How does a small helical protein hold on to a surface where charged side chains, many of them arginines, lie beside hydrophobic patches? Covering the nonpolar surface is favorable, but polar groups that lose their water need new partners. This is the problem posed by adenylate kinase from Leptospira interrogans serogroup Icterohaemorrhagiae serovar Lai, the target of a 94-residue minibinder. All structures and outcomes here are computed rather than measured, and real binding may differ.

Target sequence: MKNIIFMGPPGAGKGTQAKILCERLSIPQISTGDILREAVKNQTAMGIEAKRYMDAGDLVPDSVVIGIIKDRIREADCKNGFLLDGFPRTVEQAEALDTLLKNEGKSIDKAINLQVPDAELLKRLLGRAEIEGRADDNEVTIKNRLDNYNKKTLPLLDFYATRKKLSQVNGVGSLEEVTSLIQKELA

Starting binder sequence: MPELMERVAEEYREPAYKFYMRVYAELEAQGITDATEFFEKLWARHKGYVKEVSKELEKEYSGLSPEEQKTLVSFVAAFLGIYFMEFSAEYGLQ

The two are predicted to dock like this:
């Protein structure tokens, strides 16, 4: 069973690596945006609850997001584990996730942090902005986005490092080179 | 009706992104550096955007029954909330 947290700054290649890894491990990738959309669309109990907050103009509380994750990880395709992307993002969320998993007889096996130098990330994100026609994603905005990410992620990295679950993985290289490094950390 | 709601909500993905980018740039130009203050101001603008989109949908889909129109507006508002969450996470604001 492989219960994995995927972490990394914008442009680190998380999405691509997550797809490859989930295919090789036969586990689903769980994105909070995706499971929220599916819960709302399918009118699940937690999806109705999330929609009630959003209809009222409120943020969806962590307890509701945790409830949606709880429902998702109980599905049959999670029997061999899962990969979480985009959650947790805070120590409080990580603590709530650990509590949820403990109550399900589970735990996070590894938190993978893809490391890419900021200069390389800037280069990748500027190139992506040009291709996707996102003219507003200029150098200043991208640098601010990276700075915000770096400041917000440090406590979360420390949380998993203290628990001996953090693996720092070099995200520079070919797709296969990076995938191989990630798989070594999961062995 | 579920197909219509999904299609309309998806059509707002790119306009919502562009709206949040414009607001992001406005807030940067105002010199707001505190992430919490930035998020709260962006959230306030999001709520206004939801109201604006709701009015547009009521006009554009005036041919639907009142119940169908209410259902469509509510569904799209929920997806705009999810787009806001995704934008905020991508830009390190949450």
């Amino acid at each position: 069973m492989k219960n994995i947290i995927f972490m990394g700054p914008p442009g680190a290649g998380k999405g691509t690596q997550a797809k490859i890894l989930c295919e090789r491990l036969s586990i689903p990738q769980i994105s909070t945006g995706d499971i929220l959309r599916e819960a709302v669309k399918n009118q699940t109990a937690m999806g109705i609850e999330a929609k009630r907050y959003m209809d009222a103009g409120d943020l969806v509380p962590d307890s509701v997001v945790i409830g949606i994750i709880k429902d998702r990880i109980r599905e049959a395709d999670c029997k061999n584990g899962f990969l979480l992307d985009g959650f947790p993002r805070t120590v409080e969320q990580a603590e709530a996730l650990d509590t949820l998993l403990k109550n399900e007889g589970k735990s996070i096996d590894k938190a993978i942090n893809l490391q890419v130098p900021d200069a390389e990330l800037l280069k990748r994100l500027l190139g992506r902005a040009e291709i996707e026609g996102r003219a507003d994603d200029n150098e200043v905005t991208i640098k601010n986005r990276l700075d915000n990410y770096n400041k917000k992620t440090l406590p979360l990295l420390d949380f998993y490092a203290t628990r001996k679950k953090l693996s720092q993985v070099n995200g520079v290289g070919s797709l296969e080179e990076v995938t191989s490094l990630i798989q070594k950390e999961l062995a | 009706m579920p197909e219509l709601m999904e299609r309309v909500a998806e059509e707002y993905r790119e306009p919502a992104y562009k709206f949040y980018m414009r607001v992001y740039a406005e807030l940067e130009a105002q010199g707001i550096t505190d992430a919490t203050e930035f998020f709260e101001k962006l959230w306030a603008r999001h709520k206004g955007y939801v109201k604006e989109v709701s009015k547009e949908l009521e006009k554009e889909y005036s041919g639907l029954s009142p119940e169908e129109q209410k259902t469509l507006v509510s569904f799209v508002a929920a997806f705009l909330g999810i787009y806001f969450m995704e934008f905020s996470a991508e830009y390190g604001l949450q």

The first candidate alters Thr71 in the binder's third helix, a residue with no lasting contact with the target. Would swapping the starting design for the T71E variant improve predicted binding?

Result: Yes, an improvement, and this candidate becomes the current lead. Glu71 has no lasting contact either, although the backbone of binder Tyr91 gains a hydrogen bond to target Asn148. A negative charge may suit this arginine-rich site, but the local contacts do not explain the gain.

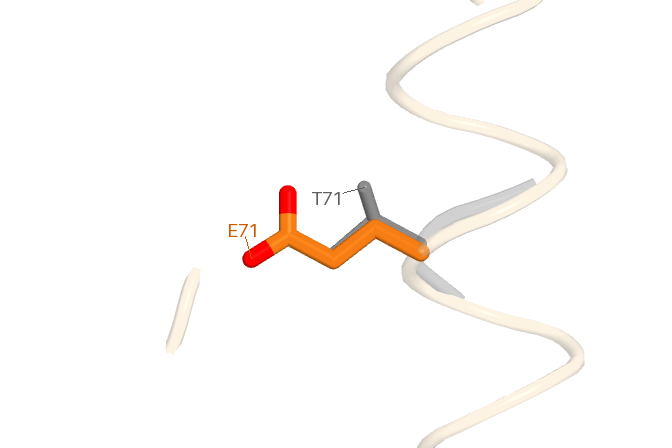
T71E, with the old side chain gray and the new one orange; target residues, blue in other close-ups, are too distant to be drawn. In every panel, a dashed line is a polar contact in that particular model; the text goes by what most predictions agree on, which may be fewer bonds.

Binder Ala77, in the same helix, just grazes target Asp55. After A77N, is the binder expected to bind more or less avidly?

Result: More avidly, it seems, and the change is kept. Asn77 still only grazes Asp55, while binder Met85 loses contact with target Val60. An amide may be a better neighbor for a carboxylate than a methyl group is, though no new hydrogen bond appears in this structure.

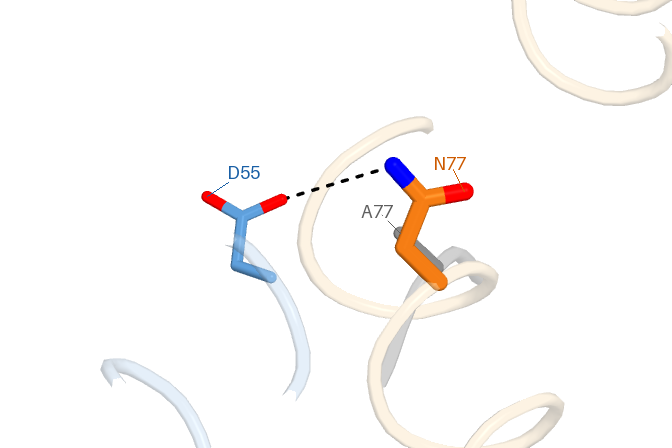
A77N beside target Asp55.

Phe38, in the binder's second helix, does not consistently reach the target. Tighter or looser binding after F38L?

Result: Tighter, by prediction, so F38L joins the current lead. Leu38 lightly brushes target Asn144 and Asn148. Binder Tyr24 gains a hydrogen bond to Asn144, and binder Thr33 and Ala35 settle against Asn144 and Asn148 respectively, although binder Trp43 loses its hydrogen bond to the backbone of target Gly57. The smaller side chain may let its neighbors sit closer to the helix bearing these asparagines.

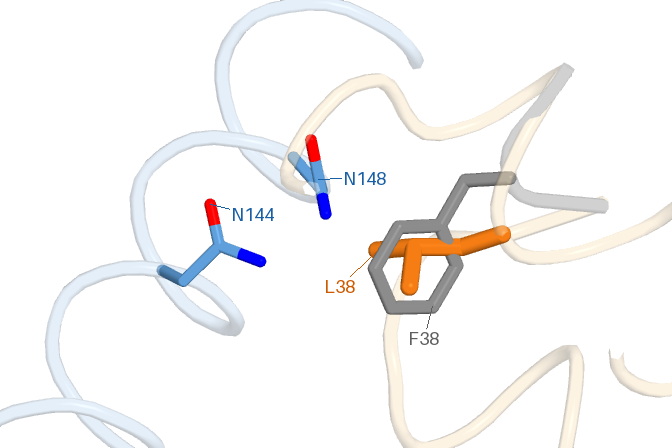
F38L with target Asn144 and Asn148.

Glu28, in the binder's first helix, rests against target Thr141 and Asn144 and hydrogen-bonds to both. Which direction does modelled binding move with E28L?

Result: Nowhere; it stays about flat, and the current lead stands. Leu28 lies against target Val140, Thr141 and Asn144. Binder Met21 also reaches Thr141, and binder Tyr24 hydrogen-bonds to the backbone of target Arg145. These gains plausibly offset the lost glutamate hydrogen bonds.

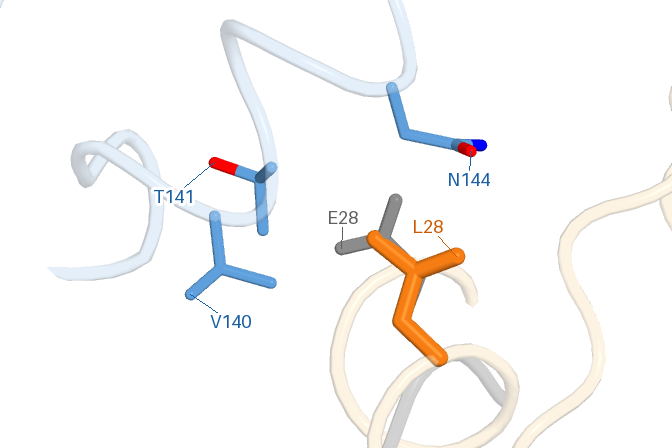
E28L with target Val140, Thr141 and Asn144.

Binder Ser74, in the third helix, hydrogen-bonds to target Asp55. If the binder carried S74Y, would its predicted binding get stronger?

Result: No, it would weaken greatly, so Ser74 stays. Tyr74 loses the hydrogen bond and only skims target Lys51, which binder Ala78 now also contacts. The large ring probably cannot place its hydroxyl where the short serine does.

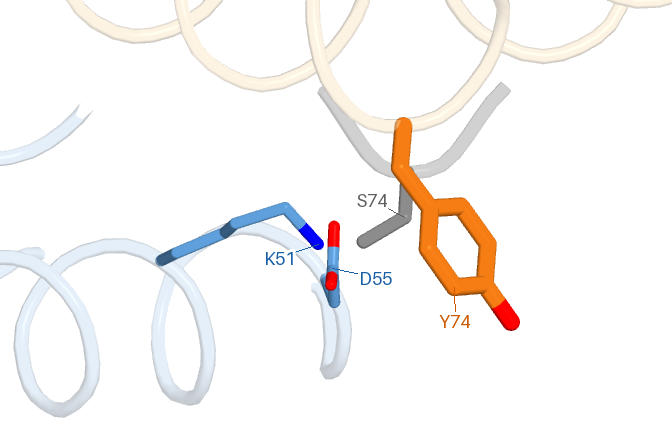
S74Y with target Lys51 and Asp55.

Binder Met21, in the first helix, lies against Asp136 and Asp137 in a target loop. How would M21H change the modelled interaction?

Result: It likely wouldn't change its strength, and Met21 is retained. His21 hydrogen-bonds to target Arg134, but binder Tyr17 loses both its hydrogen bond and its packing with that arginine. This looks like an exchange of partners with no net benefit.

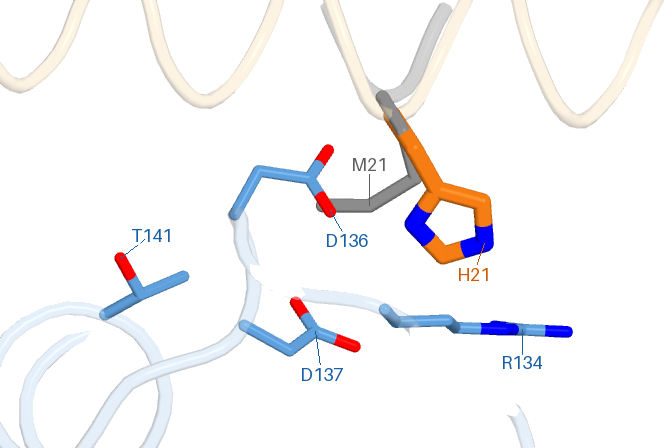
M21H with target Arg134, Asp136, Asp137 and Thr141.

In the current lead, Tyr17 of the first helix still leans on target Arg134 and hydrogen-bonds to it. Would the Y17F variant be a better binder?

Result: No, it is predicted to be a lateral change, and it is not adopted. Phe17 keeps the contact with Arg134 without the hydrogen bond. The hydroxyl therefore seems to add little, perhaps because water can satisfy the arginine about as well.

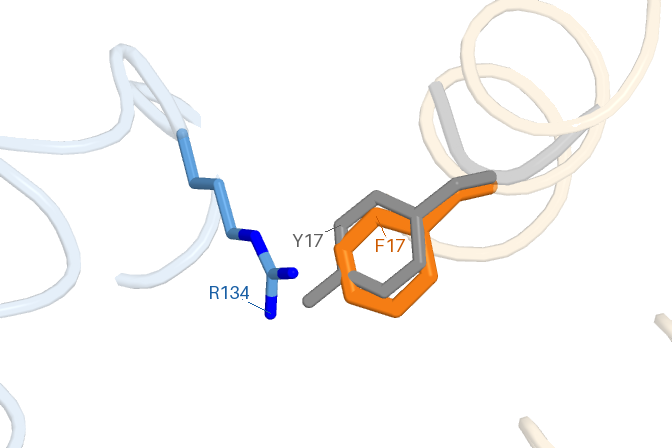
Y17F beside target Arg134.

Back in the third helix, binder Asn77 makes glancing contact with target Asp55. After N77H, does the binder hold the target more or less avidly?

Result: Apparently neither; computed binding looks unchanged, and Asn77 remains. His77 makes the same glancing contact. Both side chains are polar and reach farther than alanine, which may be why they serve about equally well.

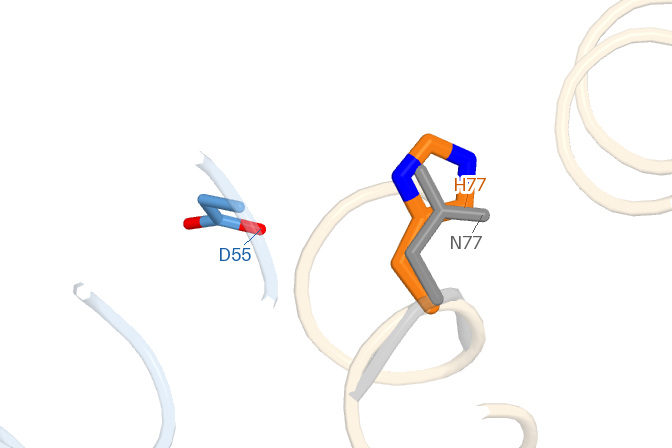
N77H beside target Asp55.

Leu93, in a loop near the binder's C-terminus, brushes target Asn148 and Lys152. Is binding expected to be tighter or looser after L93Y?

Result: Looser, so the current lead keeps Leu93. Tyr93 retains only faint contact with Lys152. A rigid ring may fit this edge less well, although such light contacts are a thin explanation.

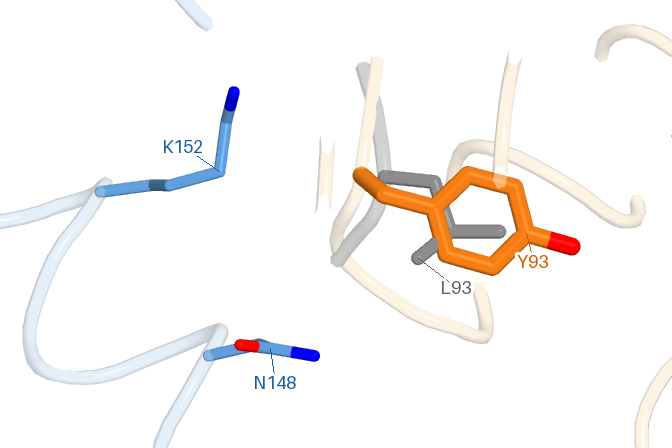
L93Y with target Asn148 and Lys152.

Binder Glu86, in the third helix, sits against target Gly33 and forms a salt bridge with target Arg37, close to the like charge of target Asp34. Which way does predicted binding move with E86S?

Result: Steeply downward, and the change is dropped. Ser86 has no lasting target contact, and binder Ile82 loses touch with Gly33. Any relief from repulsion by Asp34 appears far too small to repay the lost salt bridge and packing.

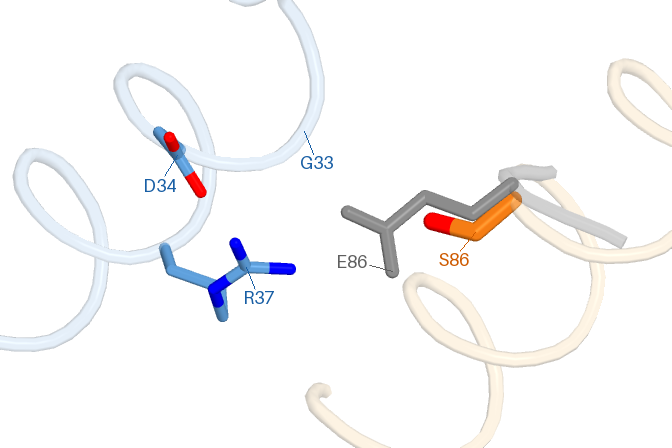
E86S with target Gly33, Asp34 and Arg37.

Binder Lys47, in the second helix, only just reaches Gly57 in a target loop. If the binder carried K47F, would binding get stronger?

Result: No, it is predicted to weaken, and Lys47 stays. Phe47 makes fuller contact with Gly57, but binder Phe79 parts from target Val40, and binder Phe84 from target Leu59. The ring may shift the binder, gaining a local contact at the expense of hydrophobic contacts elsewhere.

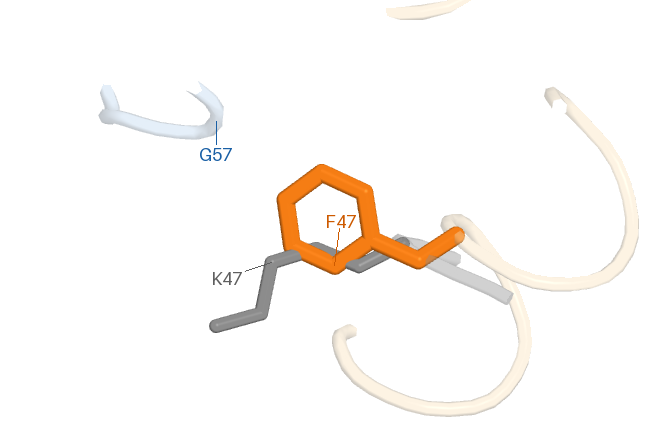
K47F beside target Gly57.

One helical turn away, binder Trp43 lies across target Gly57, Asp58 and Leu59. How would W43H change the computed interaction?

Result: It would strengthen it, and W43H enters the current lead. His43 keeps contact with Leu59 and hydrogen-bonds to the Gly57 backbone. Binder His46 and Lys47 close in on Gly57, and Lys47 forms a salt bridge with Asp58. The smaller polar ring probably lets this loop nestle closer. That seems to outweigh the loss of binder Glu6's salt bridge to target Lys41, binder Glu28's hydrogen bond to target Asn144 and binder Phe79's contact with target Val40.

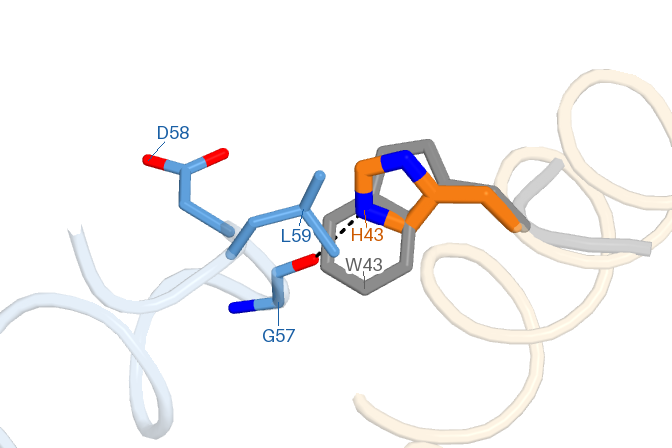
W43H with target Gly57, Asp58 and Leu59.

In this new lead, binder Asn77 rests against target Asp55 and hydrogen-bonds to it. Would swapping in the N77S variant improve predicted binding?

Result: No, a setback, so Asn77 is kept. Ser77 merely skims target Met54 and Asp55. Target Val40 trades binder Ala78 for Phe79, and binder Met21 gains contact with target Asp137. Serine is polar but probably too short to keep the hydrogen bond, consistent with alanine faring worse than asparagine and histidine matching it.

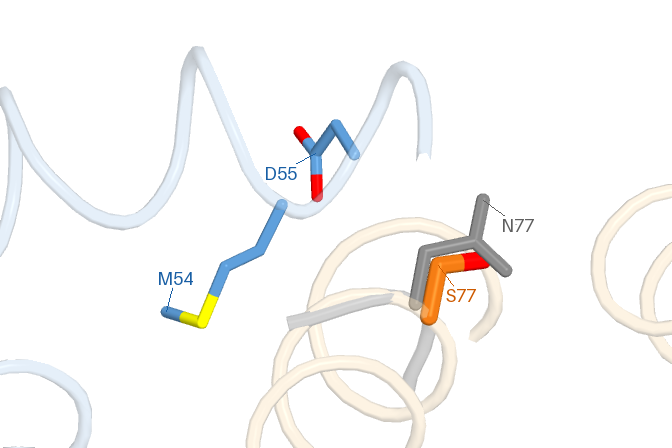
N77S with target Met54 and Asp55.

Binder Glu6, in the first helix, now touches target Lys41 without a salt bridge. After E6Y, is modelled binding more or less avid?

Result: Apparently neither, and Glu6 remains. Tyr6 lies against Lys41 too, suggesting that this contact does not depend on a negative charge in the current lead.

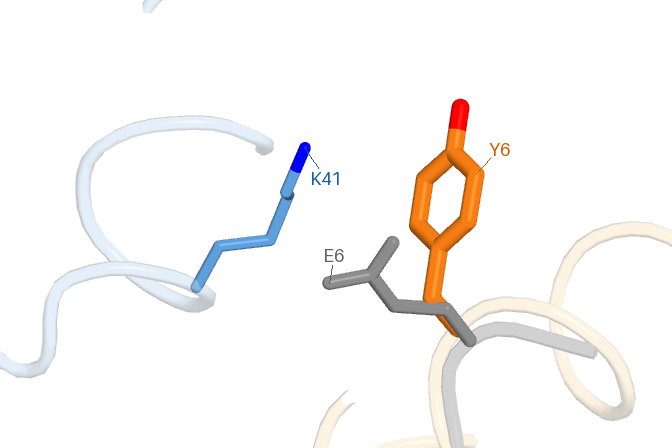
E6Y beside target Lys41.

Thr33, in the loop between the binder's first and second helices, touches target Asn144, and its backbone hydrogen-bonds to target Asn144 and Asn148. Tighter or looser predicted binding after T33S?

Result: Neither, really, and the current lead is unchanged. Ser33 gives up the packing but keeps the hydrogen bonds, while binder Glu71 gains a salt bridge with target Lys51. The backbone probably does most of the work here, leaving the methyl group dispensable.

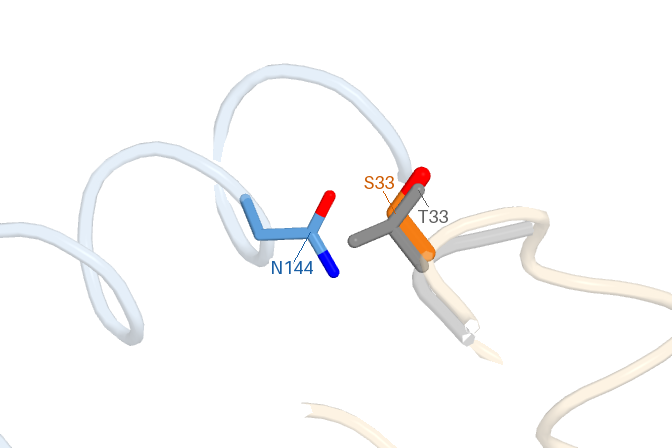
T33S beside target Asn144.

The best design overall carries T71E + A77N + F38L + W43H. Its predicted binding is far better than that of the start, and its interface is modelled with confidence.

Final binder sequence: MPELMERVAEEYREPAYKFYMRVYAELEAQGITDATELFEKLHARHKGYVKEVSKELEKEYSGLSPEEQKELVSFVNAFLGIYFMEFSAEYGLQ

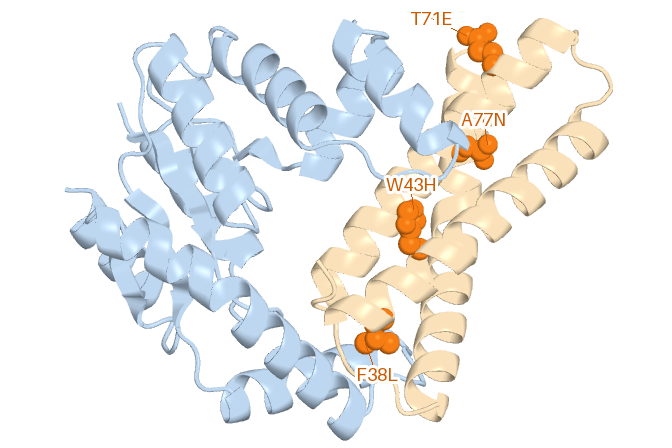
The final complex, with the target pale blue, the binder pale orange and the side chains that differ from the start as orange spheres.

What, then, does this target want from a binder? In the binder's third helix, the predictions most strongly favor an acidic Glu86 facing target Arg37 and a small polar Ser74 beside target Asp55. Position 77 does best with a polar side chain of some reach, asparagine or histidine, and glutamate is preferred to threonine at 71 for unclear reasons. In the second helix they favor less bulk: Leu38 near target Asn144 and Asn148, and His43, accompanied by Lys47, at the target loop from Gly57 to Leu59.

The modelled interface also places binder Phe75, Phe79, Ile82 and Met85 over the surface around target Leu36, Val40 and Met54, and binder Phe39 against target Leu59. Binder Glu90 pairs with target Arg128, Arg134 and Arg145, and binder Tyr91 hydrogen-bonds to target Asp137. No candidate varies these positions, so their importance is inferred from contacts alone.

Binder positions 6, 17, 21, 28 and 33 tolerate the changes tried without benefiting from them. The predictions favor avoiding serine at 86 or 77, tyrosine at 74 or 93, and phenylalanine at 47.